Designing a nanobody against the chemotaxis protein CheW

The surface this nanobody covers on CheW, a chemotaxis protein from Sphingomonadales, is a patch of short strands and loops. It offers exposed backbone, a hydrophobic stretch of methionine, valine and proline, and polar and charged side chains nearby. All structures and binding effects below are computed, and none has been measured.

The target sequence, possibly a single domain, is: MNRQVLLVQLAGQRVAFPAIDVDSVVDLETIMPVPGVPPHILGLSTLRSRAVTVIDCAQLLGRERGRLHESRRAAVCAVGGHDYALLVDAVEDVCVTVTQPSPIPGGAGAHWSEISAGLVETKAGSAMLVDPKAFVSVPGEDPAGEFH

The starting nanobody is: QVQLVESGGGSVQAGGSLRLSCAASGRTSDIVLMAWFRQAPGKERENVAVIVSDDPRTYYAESVKGRFTISRDNAKNTVYLQMNSLKPEDTAVYYCAALVPLGYRGGLDYPKTYWGQGTQVTVSS

Here is the predicted structure of the unmutated complex.
């Protein structure tokens, strides 16, 4: 079944987020770091007078800590009544998939096989299909200061 | 514009308690979160606690968890920091901060941080 996806660049790969799971694409100017959170949570920012939690998706995918993250582009999704800004390296385009997901090549690394539903083909090339909510609900990790 | 005024600082013996207040005035309806920071002499300013305006989420530095509690009185536009079991290491100037969106331009969200002038907390052994 063909689906609309948002294509992004993330941790050296083209990633496809189902468009239905992305509320918006934004640029973030300022992120206020918050204490007592896992390293992949960069902090809080604002979107339309609401707090948004900023996630370093590349950190969850094993990118070495201390690398300069130049992009301020984020895909926004809502989980549990809260907005999350998923930082990506670049935003490409919205397009339609032309295949069903197929197995991810073994050379892509263990992190990708954990979060991706597989490779899909688009007119822009192959992309890893990923539910953006997978970056919010990482097993065994909770944002500090949320519900206990 | 938002203005923040801290109060409640002072001197206390180790093991004691203090309660800091931060009163916000101006366009306070735009505040998305408020926070307490502290800076000891010769050290960088550190974030010790954060409270989000639109829900009861709170965040604490590991060094203060279980001893400090951040809370808010929305009717008074005031945030509190209850500091219990104080240690000499807690000695610092404590600053209140507020994060306020200035707008959304050209695909960029432009939040700004407003700061109070600080209140001194001194914990003697």
């Amino acid at each position: 079944m063909n689906r609309q996806v948002l294509l992004v660049q993330l941790a050296g790969q083209r990633v496809a987020f189902p468009a239905i799971d992305v509320d918006s694409v934004v640029d973030l100017e300022t992120i206020m770091p918050v204490p007592g959170v896992p390293p992949h949570i960069l902090g809080l920012s604002t979107l339309r007078s609401r707090a948004v939690t900023v996630i370093d998706c590349a950190q969850l995918l094993g990118r070495e800590r201390g690398r300069l993250h130049e992009s301020r582009r984020a895909a926004v999704c809502a989980v549990g009544g809260h907005d999350y800004a998923l930082l990506v390296d670049a935003v490409e385009d919205v397009c339609v998939t032309v295949t069903q997901p197929s197995p991810i090549p073994g050379g892509a690394g263990a992190h990708w096989s954990e979060i991706s539903a597989g490779l899909v083909e688009t007119k822009a090339g192959s992309a890893m299909l990923v539910d953006p909510k997978a970056f919010v609900s990482v097993p065994g990790e909770d944002p500090a200061g949320e519900f206990h | 514009q938002v203005q923040l005024v801290e109060s409640g600082g002072g001197s206390v013996q180790a093991g004691g308690s203090l309660r800091l207040s931060c009163a916000a005035s101006g366009r306070t309806s735009d505040i998305v979160l408020m926070a307490w920071f502290r800076q000891a002499p010769g050290k960088e300013r550190e974030n010790v606690a954060v409270i989000v305006s639109d829900d009861p989420r709170t965040y604490y530095a590991e060094s203060v968890k279980g001893r400090f509690t951040i809370s808010r009185d929305n009717a008074k536009n005031t945030v509190y920091l209850q500091m219990n079991s104080l240690k000499p290491e807690d000695t610092a100037v404590y600053y209140c901060a507020a994060l306020v969106p200035l707008g959304y331009r050209g695909g960029l969200d432009y939040p700004k941080t407003y700061w109070g002038q600080g209140t001194q907390v001194t914990v003697s052994s």

Numbering is sequential along each chain and follows no antibody scheme. Target residues are labelled CheW; all others are the nanobody's. Each mutant is made from the running best and compared with it.

The first mutant changes Pro111 to Ser and Thr113 to Ile in CDR3, and predicted binding is stronger. Pro111 has a backbone hydrogen bond to CheW Thr30. Serine, which has the backbone NH that proline lacks, bonds to both CheW Glu29 and Thr30. Ile113 keeps threonine's contact with CheW Met32 and also reaches Thr30. Either change could be responsible, and both enter the running best.

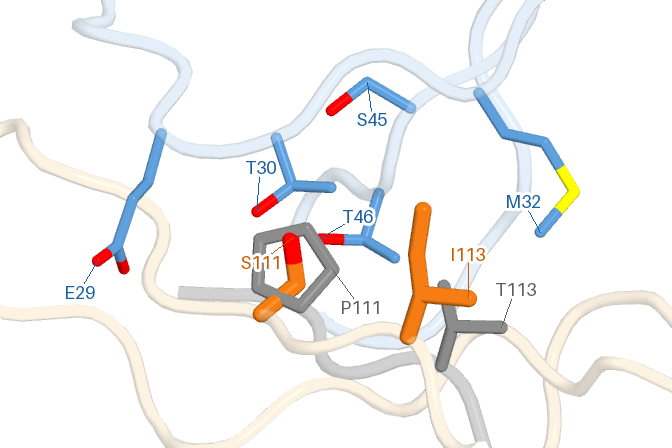
Pro111 to Ser and Thr113 to Ile near CheW Glu29, Thr30 and Met32, with old side chains gray, new ones orange and target residues blue. Throughout, dashed lines are the polar contacts of just the one model drawn; a bond that most other predictions lack is treated as absent in the text.

Changing Leu33 to Phe in CDR1 is computed to be strongly unfavorable. Both side chains meet CheW Met32 and Leu44, but with the ring present, CDR3 loses packing against CheW Thr46 and a backbone bond to Glu29. The extra bulk probably crowds the neighboring loop.

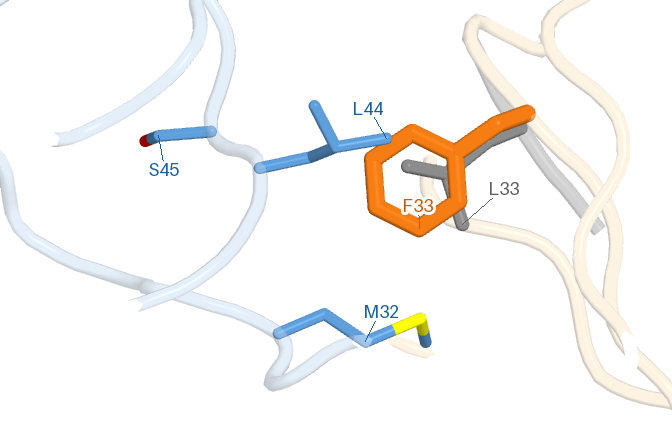
Leu33 to Phe beside CheW Met32, Leu44 and Ser45.

With Ala97 changed to Ser at the base of CDR3, the ranking is essentially unchanged. Either residue only grazes CheW Met32, and the loss of Asp109's backbone bond to CheW Glu29 has no evident cost. Alanine stays.

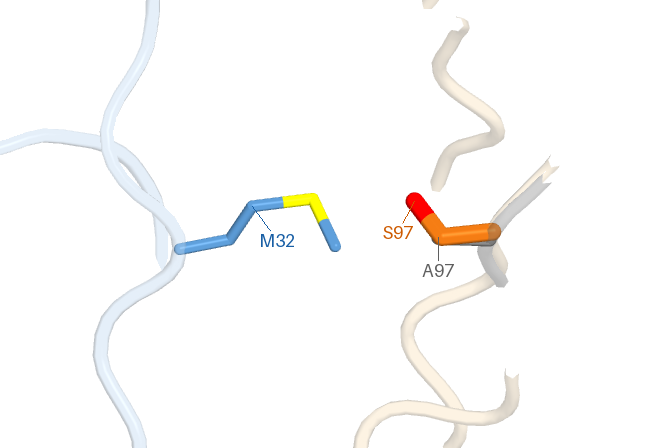
Ala97 to Ser near CheW Met32.

Val32 to Leu in CDR1, together with Tyr59 to His in CDR2, ranks far lower. Leucine loses valine's contact with CheW Ala51. Histidine keeps CheW Val34 and Pro35 but trades Val37 and Leu44 for Phe147, and Arg57 loses its hydrogen bond to CheW Thr53. Two areas are disturbed, so the blame cannot be assigned.

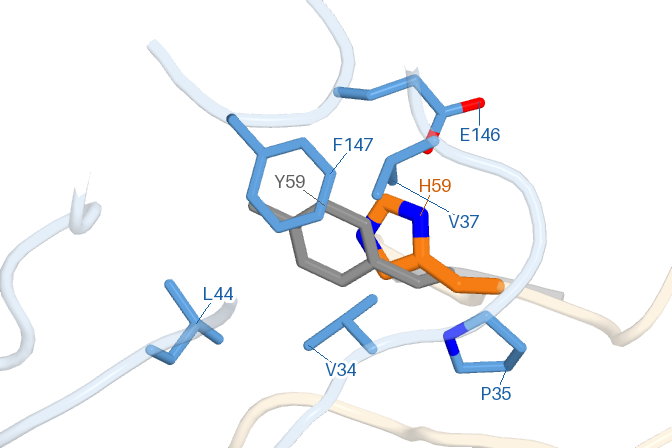
Tyr59 to His among CheW Val34, Pro35, Val37, Leu44 and Phe147.

Replacing Tyr104 with Lys in CDR3 weakens predicted binding. The tyrosine rests against CheW Arg48, whereas lysine finds no lasting partner, and Asp109 loses hydrogen bonds to CheW Thr46 and the Arg48 backbone. An aromatic ring plausibly suits the arginine better than another positive charge does.

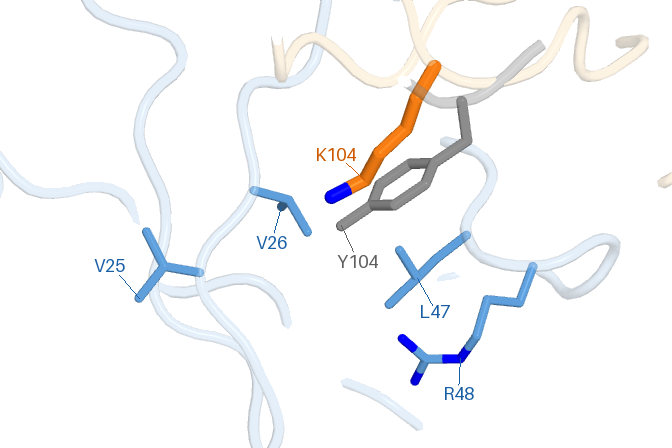
Tyr104 to Lys near CheW Val26, Leu47 and Arg48.

Combining Arg57 to Asn in CDR2 with Ser111 to His underperforms badly in silico. In the running best, Arg57 bonds to CheW Thr53 and touches His82, while Ser111 lies against CheW Glu29 and Thr30. The mutant cannot be placed reliably on the target, so its contacts offer no explanation.

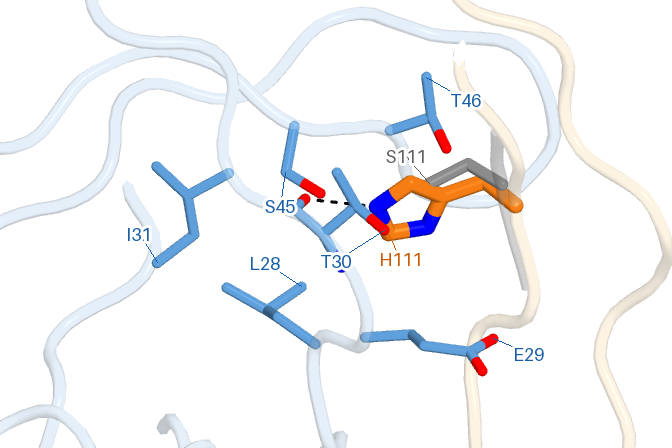
Ser111 to His near CheW Glu29, Thr30 and Thr46.

When Tyr59 alone changes to Asn, the modelled interface deteriorates. Asparagine makes hydrogen bonds to the backbone of CheW Pro35 and Gly36, but gives up the ring's packing against Pro35, Val37 and Leu44. On this hydrophobic patch, new polar bonds seem a poor exchange for nonpolar coverage.

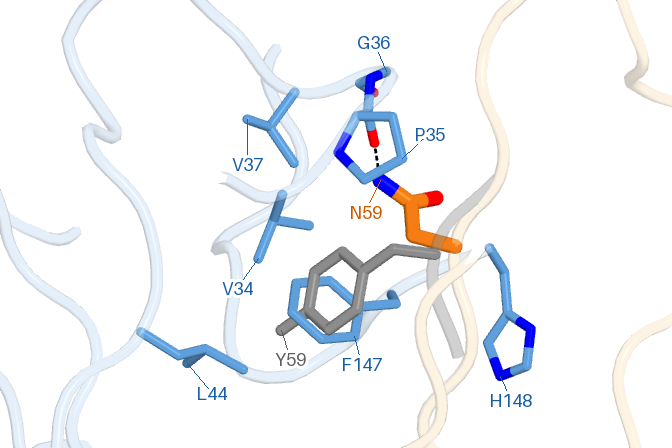
Tyr59 to Asn beside CheW Val34, Pro35, Gly36 and Val37.

Changing Asp54 to Lys in CDR2 leaves predicted binding about level. Aspartate merely brushes CheW Arg50, and lysine has no steady contact, so the position looks too peripheral for its charge to matter. Ser111 gains a hydrogen bond to CheW Thr30, but the change is not kept.

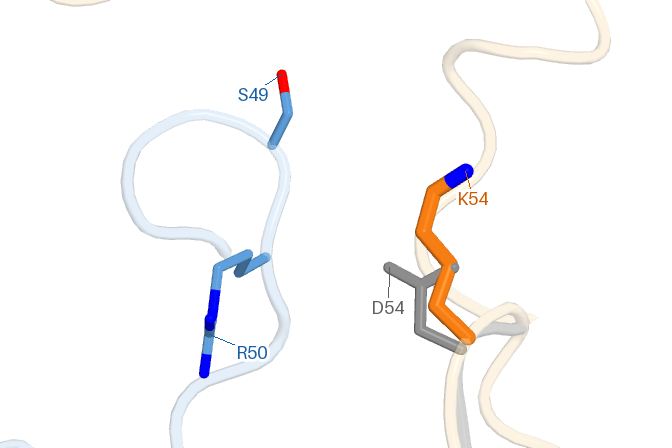
Asp54 to Lys near CheW Ser49 and Arg50.

Tyr110 to Arg in CDR3 ranks higher. Both residues lie against CheW Glu29, and Ser111 again gains a hydrogen bond to CheW Thr30. Since that bond brings no benefit in the previous mutant, a positive charge beside the glutamate is the likelier reason, although no salt bridge appears. Arg110 joins the running best.

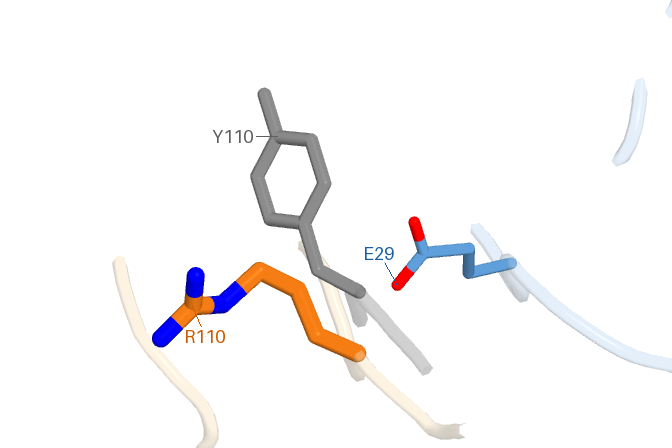
Tyr110 to Arg next to CheW Glu29.

Changing Arg110 to Leu is computed to be unfavorable. Leucine still touches CheW Glu29 but offers it no complementary charge. Hydrogen bonds from Tyr104 to CheW Arg48 and from Ser111 to CheW Thr30 also disappear.

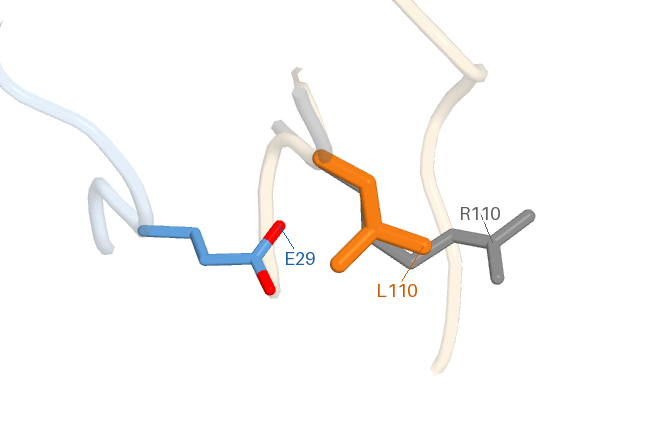
Arg110 to Leu next to CheW Glu29.

For Tyr104 to Ile paired with Arg110 to Lys, predicted binding is weaker. Lysine forms a salt bridge with CheW Glu29, but isoleucine loses tyrosine's hold on CheW Arg48. Gly107's backbone bond to CheW Asp27 and Asp109's contacts with CheW Thr46 go too. The pattern resembles the earlier loss of Tyr104, though this pair cannot show how Lys110 would fare alone.

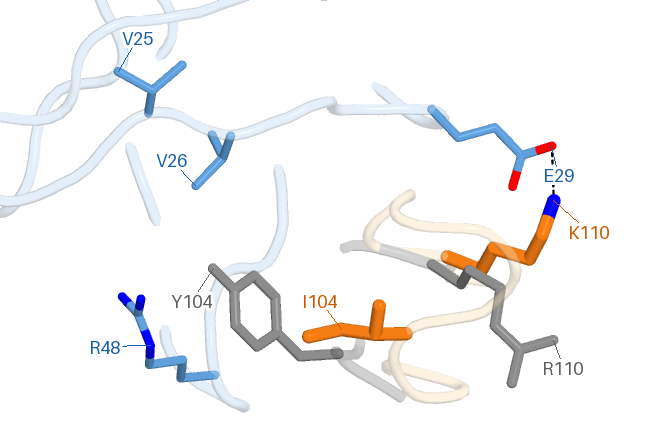
Tyr104 to Ile and Arg110 to Lys near CheW Val26, Glu29 and Arg48.

The modelled interface deteriorates sharply with Thr58 to Pro and Tyr59 to Glu. Position 58 has no steady contact either way, while glutamate trades CheW Pro35 and Val37 for Phe147. A charge probably suits this hydrophobic patch poorly, and proline may also distort the CDR2 backbone.

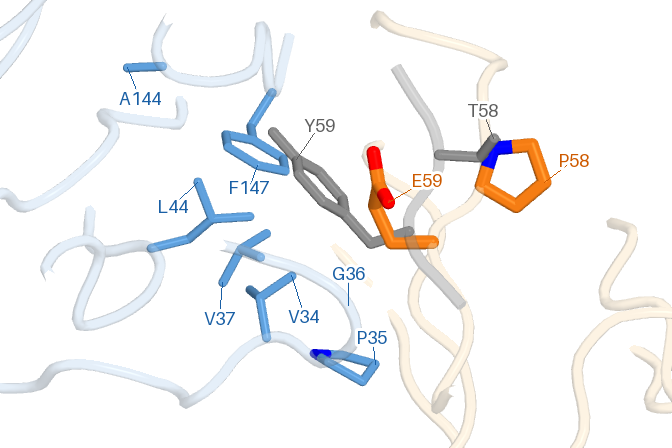
Thr58 to Pro and Tyr59 to Glu near CheW Val34, Pro35, Val37 and Phe147.

A mutant with Leu33 to Ala in CDR1 and Pro101 to Ala in CDR3 outperforms the running best in silico. Ala33 only skims CheW Met32 and Leu44, but Ala35 and Leu99 now contact Met32, and Val50 reaches CheW Pro35. Ala101 keeps proline's contacts with CheW Thr46 and Ser49. Less bulk may let the surfaces settle closer, which would fit the result with Phe33. Neither change is tested alone, and both are carried forward.

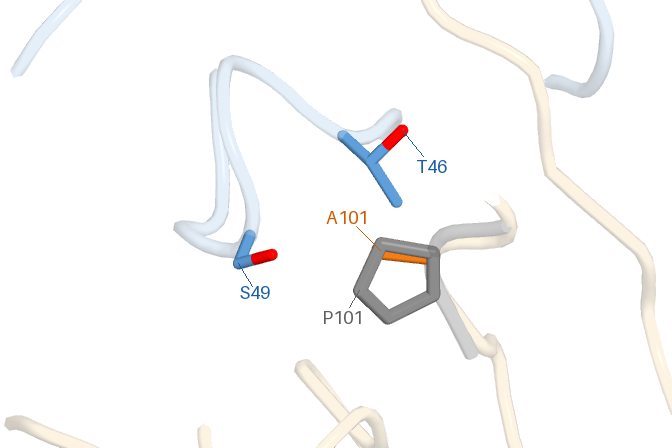
Pro101 to Ala beside CheW Thr46 and Ser49.

Changing Leu99 to Tyr in CDR3 ranks lower. Leucine spans CheW Thr30, Met32, Leu44, Ser45 and Thr46. Tyrosine gains a hydrogen bond to the CheW Pro33 backbone but leaves Thr30, Ser45 and Thr46, and Ser111 loses hydrogen bonds to Thr30. The ring appears too large for this central site.

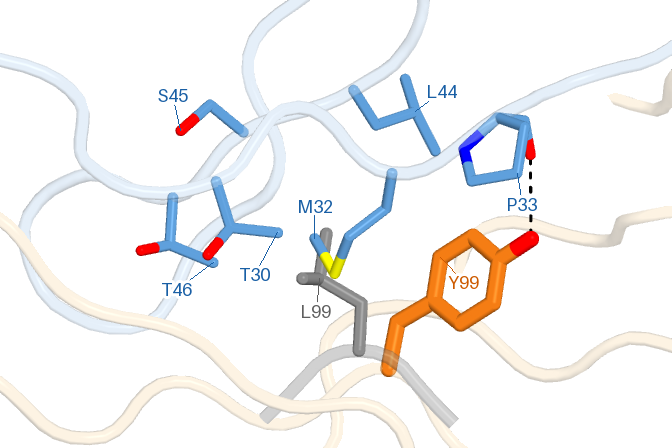
Leu99 to Tyr among CheW Thr30, Met32, Pro33, Leu44 and Thr46.

Val32 to Leu with Arg57 to Leu gives weaker predicted binding. Leu32 keeps valine's partners this time, but Ala101 comes away from CheW Thr46 and Ser49. Leu57 cannot make arginine's hydrogen bond to CheW Thr53 and touches Gly145 instead of His82. Either change could account for the drop.

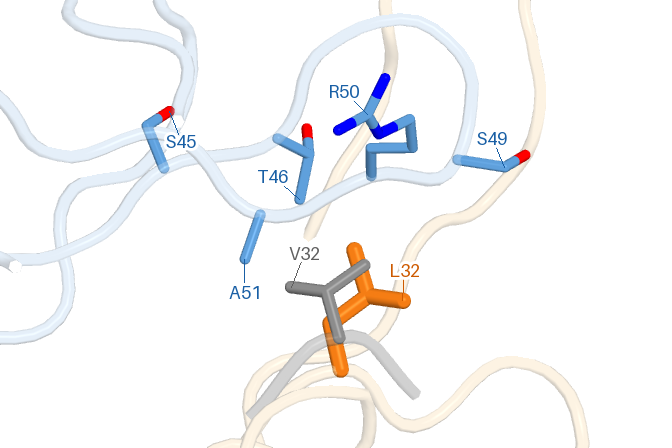
Val32 to Leu beside CheW Thr46, Ser49, Arg50 and Ala51.

On its own, Val32 to Tyr underperforms in silico. Tyrosine loses CheW Ala51, and CDR3 gives up contacts with CheW Asp27, Thr30 and Ser49. As at position 33, a large CDR1 side chain seems to disturb the adjacent loop.

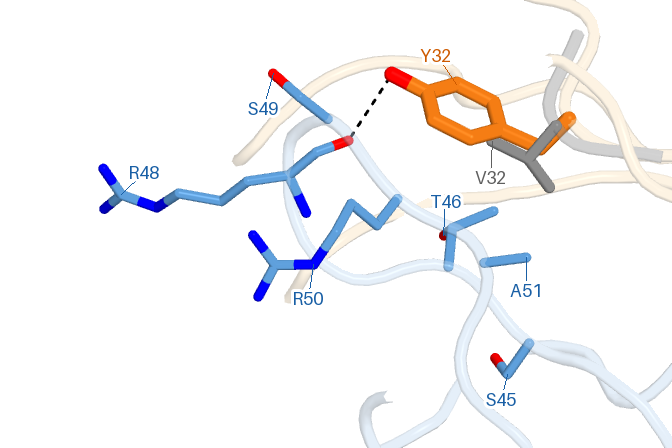
Val32 to Tyr near CheW Thr46, Ser49, Arg50 and Ala51.

Val32 to Ser, with Val100 to Leu in CDR3, is computed to be unfavorable. Serine bonds to CheW Thr46 and the Ser49 backbone but loses Arg50, and Asp109 loses its own bond to Thr46. Leu100 gives up valine's faint contact with Thr46. Valine may simply fill position 32 better, but the two changes cannot be separated.

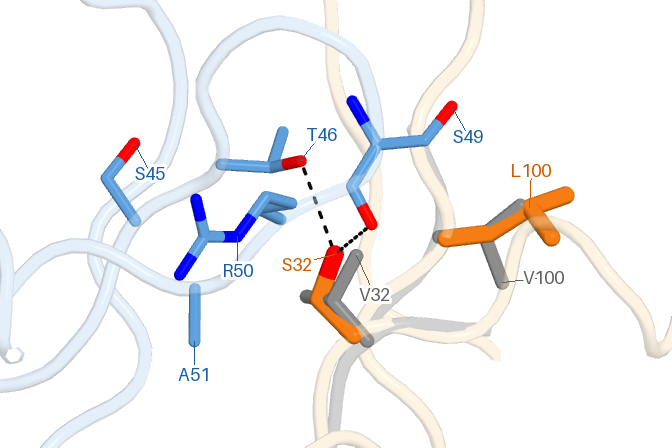
Val32 to Ser and Val100 to Leu near CheW Thr46, Ser49 and Arg50.

The best design overall carries Leu33 to Ala, Pro101 to Ala, Tyr110 to Arg, Pro111 to Ser and Thr113 to Ile. It ranks far higher than the start, and its interface is predicted with confidence.

Its sequence is: QVQLVESGGGSVQAGGSLRLSCAASGRTSDIVAMAWFRQAPGKERENVAVIVSDDPRTYYAESVKGRFTISRDNAKNTVYLQMNSLKPEDTAVYYCAALVALGYRGGLDRSKIYWGQGTQVTVSS

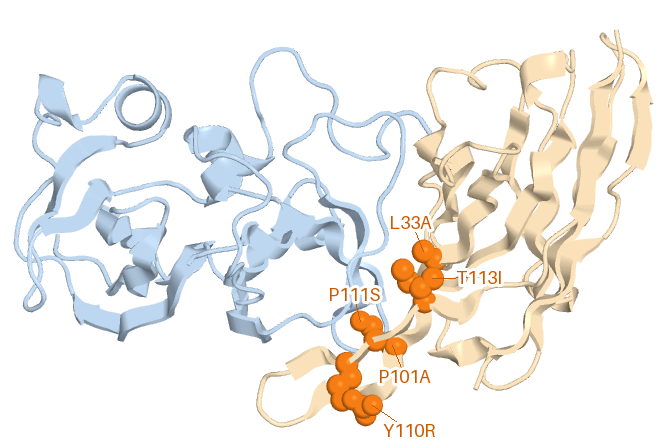
The final complex, with CheW pale blue, the nanobody pale orange and the side chains that differ from the start as orange spheres.

Against this target, the predictions favor a CDR3 that pairs with exposed backbone, through Gly107 and Asp109 at CheW Asp27 and Ser111 at CheW Glu29 and Thr30, with Asp109 also bonding to CheW Thr46. Around CheW Met32 they favor aliphatic side chains, Leu99 and Ile113, with small alanines at 33 and nearby 101, though the evidence for Ile113 and the alanines comes from paired changes. Compact Val32 suits the site between CheW Thr46 and Ala51. Tyrosine is preferred at 59, over CheW Val34, Pro35 and Val37, and at 104, against CheW Arg48. Arginine is favored at 110 beside CheW Glu29 and, less certainly, at 57 by CheW Thr53.

The predictions argue against aromatic bulk at 32, 33 and 99, and against giving up either tyrosine. They also discourage trading well-fitted packing for a new hydrogen bond, a trade that ranks lower at both 59 and 99.